Student: The target is a HypC/HybG/HupF family hydrogenase formation chaperone from a Geodermatophilaceae bacterium.

Target sequence: MCLTVPGQILGLAPDSLGQVALVDVIGVSRRVNVGTLDDEQQVGPGDWILIHMGCALAKIDETEATRLLGSLTPGSHPGSSADPR

Starting nanobody, numbered sequentially: QVQLVESGGGLVQPGGSLRLSCVDSRSISSFSAMNWYRQAPGKERELVAALFSNGVAEYADSVKGRFTISRDNAKNTVYLQMRDLKPEDTAVYYCNLWLPGSNRRTPWGQGTQVTVSS

Predicted starting complex, target first:
Amino acid sequence: MCLTVPGQILGLAPDSLGQVALVDVIGVSRRVNVGTLDDEQQVGPGDWILIHMGCALAKIDETEATRLLGSLTPGSHPGSSADPR
Amino acid sequence: QVQLVESGGGLVQPGGSLRLSCVDSRSISSFSAMNWYRQAPGKERELVAALFSNGVAEYADSVKGRFTISRDNAKNTVYLQMRDLKPEDTAVYYCNLWLPGSNRRTPWGQGTQVTVSS
């Protein structure tokens, strides 16, 4: 419900007044409100964003997106279950 | 920078067909998202068809099933095939890119006029 996930921008959705993008989220296309992003965030197709409750929160780079996706594996910290098996 | 040229408009009877073209004077990145907009007199410009960077297309409800967007990479051209045209499709049609790594769109071109009238 309150999950924050990375997604990769695909393009603008028609009928959205320029406020909704189609975003690839772990292989599934989702409609995401990107109306909170502006020119200073410099996002476009192929870029990664953080998504919360159907809205874009921020641009992130691919390294950060990969790290966040990897952190969805069980086991957190120490004893270091960083191996994604 | 990127310059887009629209063409293919004209006068057509209701029920007719037209194919619009959008040609990039430079190679369009395959990662760009291409959009077709239209603007009727006295109305706001609206996005009617989008070809996403992954090759998927979506359409406004008002044109779904009648319009088809496609790309010919060998010609650096994006098409909007319009079928079963109606008087409410009368507008100037514009193509535009959403550029990778940028919240900016290409500048609007002159557009191409489509007039559907008996």
């Amino acid at each position: 419900m309150c999950l924050t996930v990375p997604g990769q921008i695909l393009g603008l959705a028609p009928d959205s007044l320029g406020q909704v993008a189609l975003v690839d989220v772990i292989g599934v296309s989702r409609r995401v409100n990107v109306g909170t992003l502006d020119d200073e965030q410099q996002v476009g197709p192929g870029d990664w964003i953080l998504i919360h409750m159907g809205c874009a929160l921020a641009k992130i780079d691919e390294t950060e997106a990969t790290r966040l996706l990897g952190s969805l594996t069980p086991g957190s910290h120490p004893g270091s279950s960083a191996d994604p098996r | 920078q990127v310059q887009l040229v629209e063409s293919g408009g004209g006068l057509v009877q209701p029920g007719g067909s037209l194919r619009l073209s959008c040609v990039d004077s430079r190679s369009i990145s395959s990662f760009s998202a291409m959009n077709w907009y239209r603007q009727a007199p006295g109305k706001e410009r609206e996005l009617v068809a989008a070809l996403f960077s992954n090759g998927v297309a979506e359409y406004a409800d008002s044109v779904k099933g009648r319009f088809t967007i496609s790309r010919d990479n060998a010609k650096n051209t994006v098409y909007l095939q319009m079928r079963d045209l109606k008087p409410e499709d009368t507008a100037v049609y514009y193509c535009n890119l959403w550029l990778p790594g940028s919240n900016r769109r290409t500048p609007w071109g002159q557009g191409t006029q489509v007039t559907v009238s008996s």

Tutor: All structures and outcomes here come from computed models of the complex, not from measurements.

Student: What does Phe52Glu do in the binder's CDR2?

Tutor: It ranks lower than the starting design, which remains the baseline. Phe52 lies against the target's Leu10, Gly11, Leu12 and Leu22, while the glutamate variant has no reliable placement. A charge probably suits this greasy strand surface poorly.

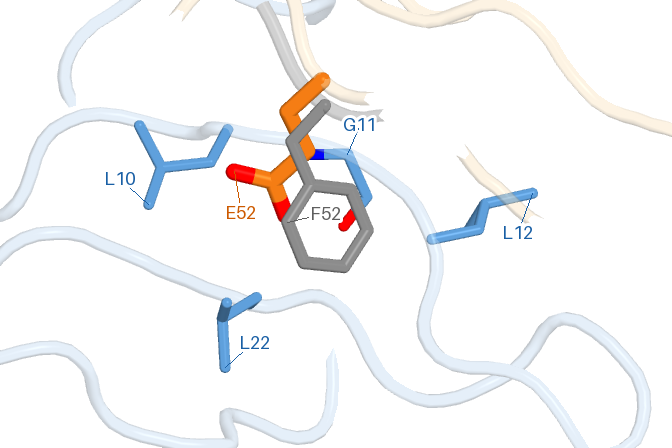
Phe52Glu overlaid on the baseline pose, with the old side chain gray, the new one orange, and target Leu10, Gly11, Leu12 and Leu22 blue. Throughout, dashed lines are the polar contacts of just the one model drawn; only those that persist from model to model count as bonds in the text.

Student: And Phe52Ser with Tyr59Phe in CDR2 and Ser102Thr in CDR3?

Tutor: That variant comes out behind, with no dependable pose. Binder Tyr59 and Ser102 only graze the target, so losing the Phe52 ring is a plausible cause, though the three mutations cannot be separated.

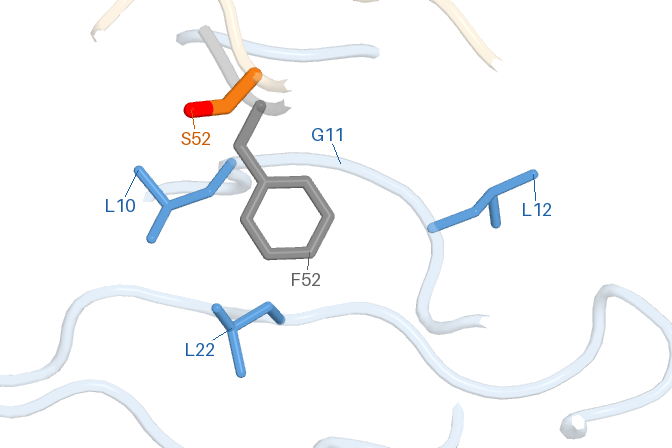
Phe52Ser overlaid on the baseline pose, near target Leu10, Gly11, Leu12 and Leu22.

Student: What about Glu58Asp in CDR2?

Tutor: It ranks higher and becomes the baseline. The shorter acid keeps the salt bridge to target Arg31 and the contact with Pro14, but no longer reaches Leu22. Binder Ala33 and Ala50 also lose packing, and Ser53 loses a backbone hydrogen bond, so the contacts do not explain the gain.

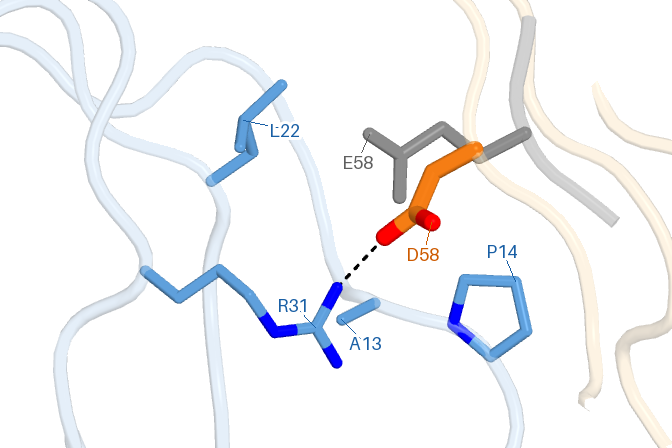
Glu58Asp with target Pro14, Leu22 and Arg31.

Student: How does Phe52Trp fare?

Tutor: It falls far behind. Phenylalanine covers target Leu10, Gly11 and Leu22, whereas the tryptophan variant cannot be placed with confidence. Both are aromatic, so size and shape seem to matter as well as greasiness.

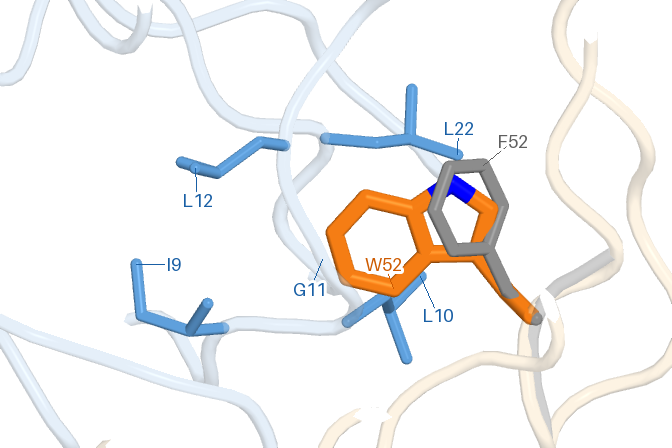
Phe52Trp overlaid on the baseline pose, near target Leu10, Gly11 and Leu22.

Student: And Ala33Leu in CDR1?

Tutor: This ranks far lower. The alanine just brushes target Leu10 and Gly11, and with leucine the pose is uncertain. There may be little room for a larger side chain.

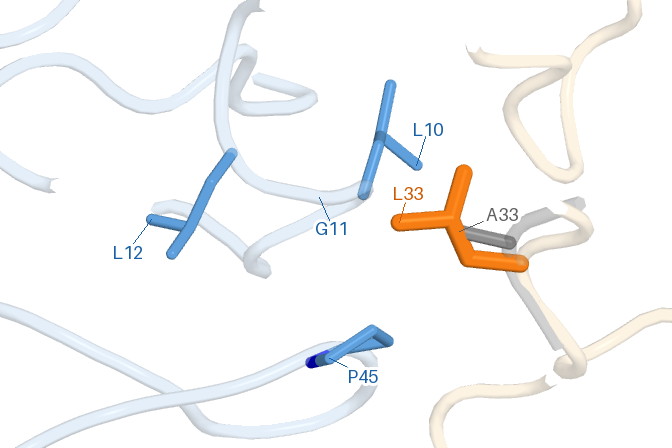
Ala33Leu with target Leu10, Gly11, Leu12 and Pro45.

Student: What happens with Asp58Phe?

Tutor: The prediction puts it far behind. The aspartate touches target Pro14 and pairs with Arg31. A phenyl ring is bulkier and cannot form that salt bridge, which may be why no clear binding mode emerges.

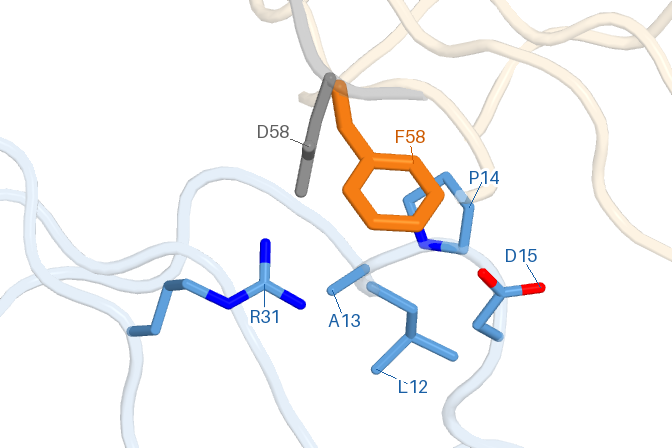
Asp58Phe overlaid on the baseline pose, near target Pro14 and Arg31.

Student: What about Trp98Tyr in CDR3?

Tutor: It ranks lower. Tryptophan rests on target Leu12 and Pro45; tyrosine keeps Pro45 but trades Leu12 for Gly11. The broader indole ring probably spans the two nonpolar side chains better.

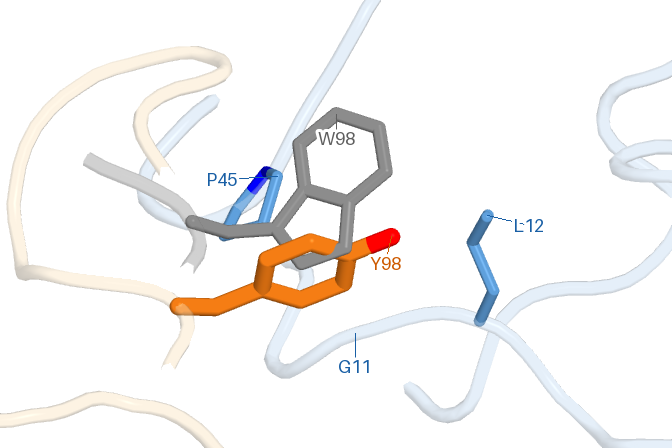
Trp98Tyr with target Gly11, Leu12 and Pro45.

Student: And Asn103Phe, also in CDR3?

Tutor: That comes out behind. The asparagine makes only glancing contact with target Val43, and phenylalanine leaves the pose unsettled. A light contact does not necessarily mean there is a pocket to fill.

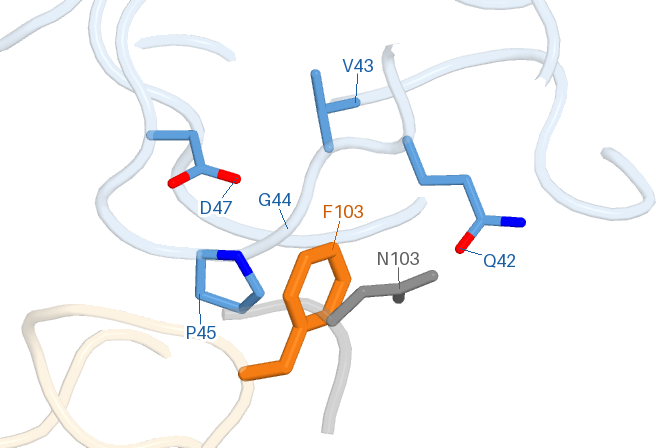
Asn103Phe beside target Gln42, Val43 and Gly44.

Student: How about Asn103Tyr?

Tutor: It also ranks below the baseline, without a trustworthy pose. Tyrosine offers a polar hydroxyl, but this spot beside target Val43 seems to prefer a small polar side chain to either ring.

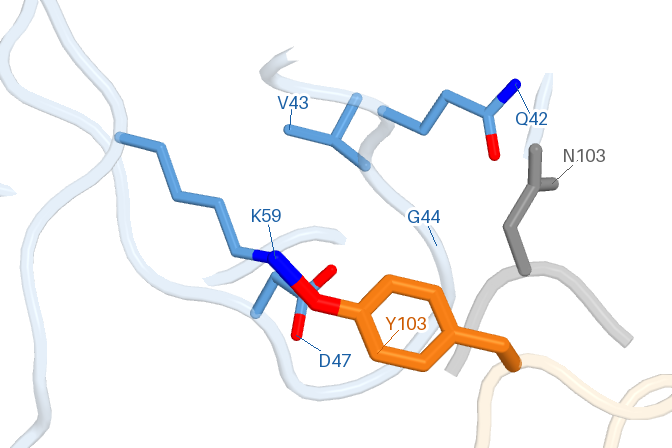
Asn103Tyr beside target Gln42, Val43 and Gly44.

Student: What does Asp58Thr do?

Tutor: It ranks far lower, and its placement is uncertain. Threonine is close to aspartate in size but has no charge to offer target Arg31. Together with the phenylalanine result, this suggests that the acid matters in this baseline.

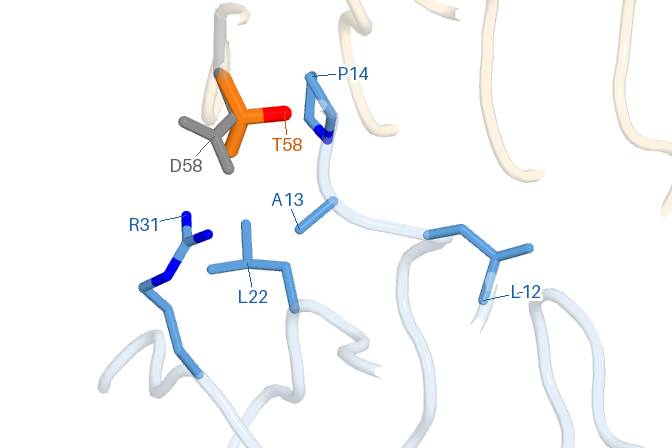
Asp58Thr overlaid on the baseline pose, near target Pro14 and Arg31.

Student: And Ser102Gly in CDR3?

Tutor: It comes out ahead and is the new baseline. Serine only skims target Gly44, Pro45 and Asp47, while glycine uses its backbone to hydrogen-bond to the Gly44 backbone and to Asp47. Binder Trp98 also gains contact with target Ile9, and binder Asn103 with target Gln42. Glycine's flexibility and lack of a side chain may let the loops settle closer together.

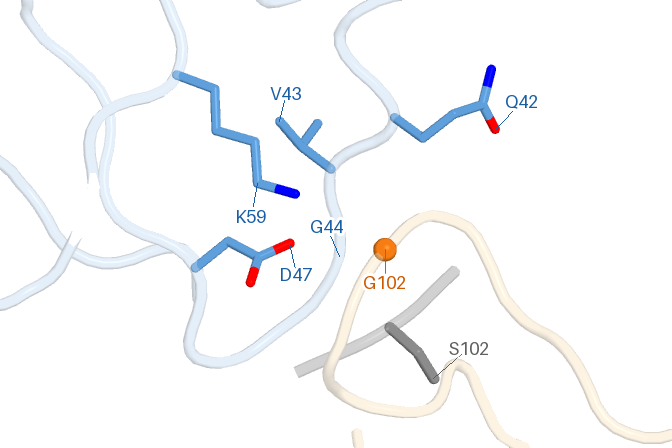
Ser102Gly with target Gln42, Gly44 and Asp47.

Student: What if Asn54Asp in CDR2 comes with Trp98Tyr and Gly102Ser?

Tutor: The variant ends up far behind, with no credible pose. In the baseline, binder Asn54 hydrogen-bonds to target Ser29, Trp98 lies across target Ile9, Gly11, Leu12, Gly44 and Pro45, and Gly102 makes its backbone bonds. Tyr98 and Ser102 have each ranked below the residue they replace, so the effect of Asp54 itself is unknown.

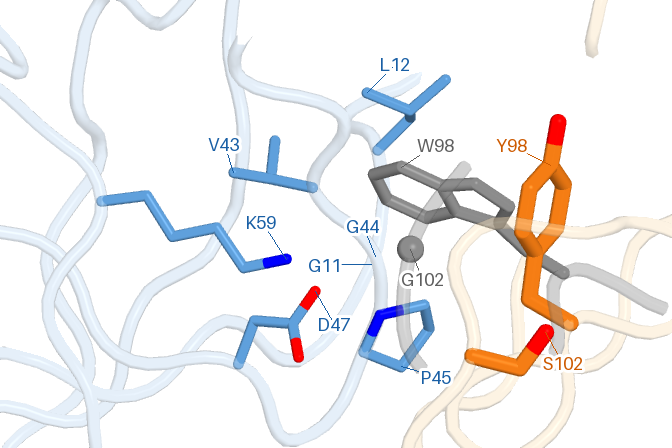
Trp98Tyr and Gly102Ser overlaid on the baseline pose, near target Leu12, Gly44, Pro45 and Asp47.

Student: What about Phe31Tyr in CDR1 with Ser53Arg and Val56Leu in CDR2?

Tutor: This ranks higher, and all three carry into the baseline. Where Ser53 hardly meets target Leu10, Arg53 forms a backbone-to-backbone hydrogen bond with it and lies along Leu10, Pro45 and Gly46, probably using its long nonpolar stem. Tyr31 gives up the contact Phe31 has with target Gly46. Leu56 grazes target Ser29, where Val56 has no lasting contact.

Elsewhere, binder Ala33, Ala50 and Asn103 gain packing on target Pro45, Pro14 and Val43, respectively. Binder Asp58 loses its salt bridge, and Trp98 loses target Ile9 and Gly11. This variant alone cannot assign the credit to one mutation.

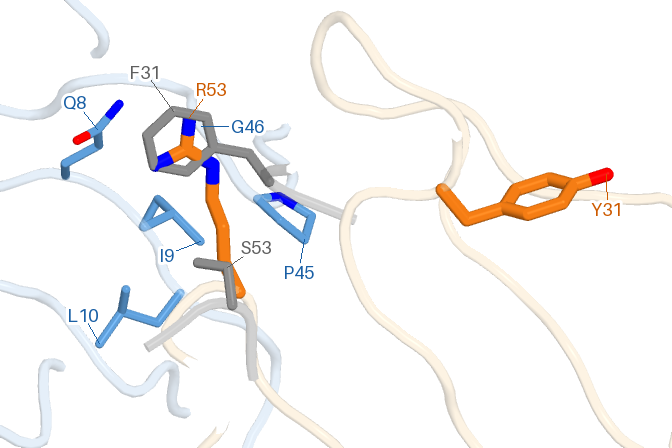
Ser53Arg and Phe31Tyr with target Leu10, Pro45 and Gly46.

Student: And Asn54Thr, Tyr59Ile and Asn103Leu together?

Tutor: They rank far lower, and the pose becomes unreliable. In the baseline, Asn54 sits against target Leu10, Tyr59 brushes target Pro14 and Asp15, and Asn103 rests on target Gln42 and Val43. The result fits the earlier losses with nonpolar rings at 103, but any of the three could be responsible.

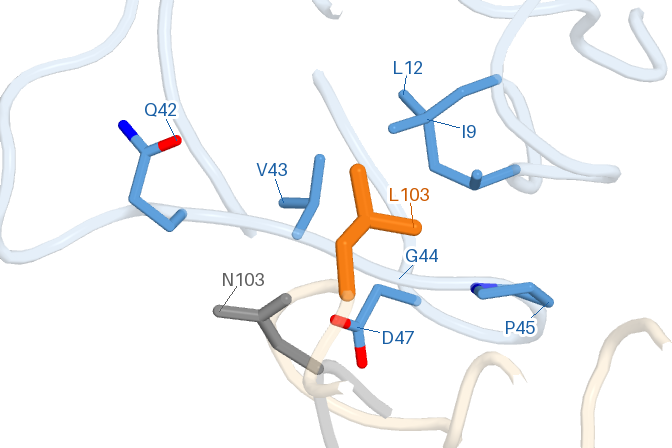
Asn103Leu overlaid on the baseline pose, near target Gln42, Val43 and Gly44.

Student: How does Arg53Lys compare?

Tutor: It comes out behind. Lysine keeps the positive charge but holds none of arginine's contacts with target Leu10, Pro45 and Gly46, and binder Ala50 loses target Pro14. Binder Ser32 gains target Pro45 and the Asp58 salt bridge returns, yet these do not compensate. Arginine's reach and flat guanidinium group probably matter more than charge alone.

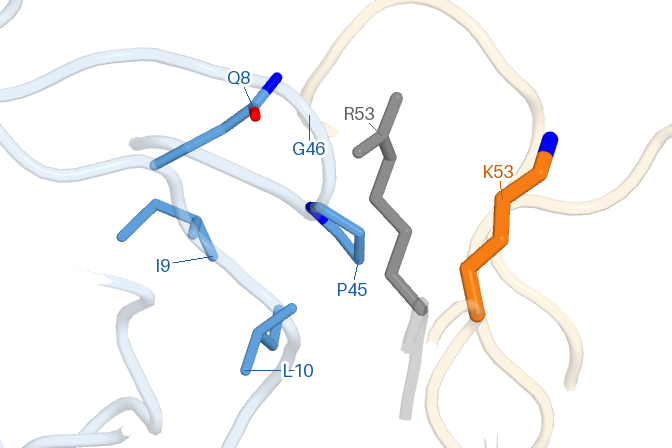
Arg53Lys with target Leu10, Pro45 and Gly46.

Student: What about Phe52Ala, Arg53Val and Asn54Tyr?

Tutor: That variant ranks far lower and has no convincing placement. All three original residues pack against target Leu10, so one stretch of contact changes at once. Losing the ring and the long arginine plausibly contributes, though no mutation is isolated.

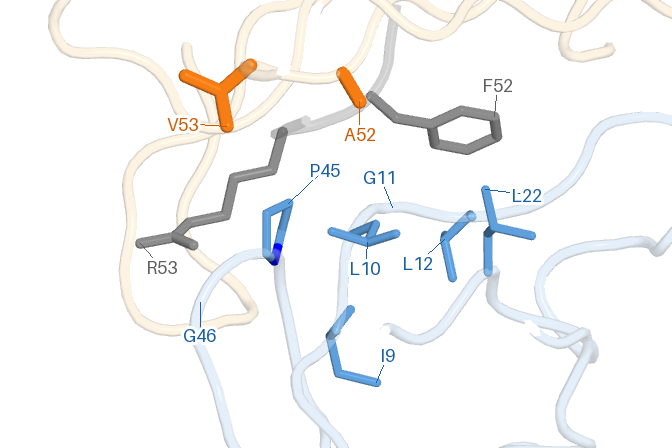
Arg53Val and Phe52Ala overlaid on the baseline pose, near target Leu10, Gly11, Leu22 and Pro45.

Student: Which design is best overall?

Tutor: The one carrying Phe31Tyr, Ser53Arg, Val56Leu, Glu58Asp and Ser102Gly. It ranks far higher than the start, and its predicted interface is moderately confident.

Final sequence: QVQLVESGGGLVQPGGSLRLSCVDSRSISSYSAMNWYRQAPGKERELVAALFRNGLADYADSVKGRFTISRDNAKNTVYLQMRDLKPEDTAVYYCNLWLPGGNRRTPWGQGTQVTVSS

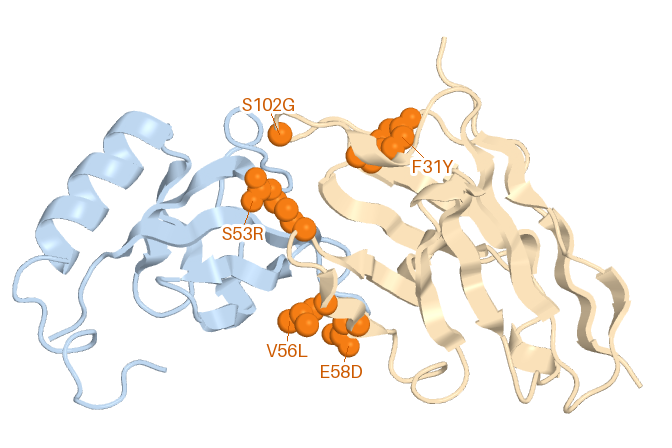
The final complex, with the target pale blue, the binder pale orange, and side chains that differ from the start as orange spheres.

Student: So what does this target want from a binder?

Tutor: The predictions favor close coverage of its nonpolar strand surface and neighboring loops. That means binder Phe52 on target Leu10, Gly11 and Leu22, binder Trp98 across target Leu12, Gly44 and Pro45, and binder Arg53 along target Leu10, Pro45 and Gly46. Binder Leu47 and Ala50 add packing around target Pro14, although neither is varied.

Around this core, they favor small binder residues: alanine at 33, glycine at 102, asparagine at 103 and aspartate at 58. The acid is preferred in the comparisons made, even though its salt bridge to target Arg31 is absent from the final model.

They disfavor extra bulk at 33, rings at 103 and uncharged replacements at 58. Even similar-looking swaps rank lower at the core positions: tryptophan at 52, lysine at 53 and tyrosine at 98.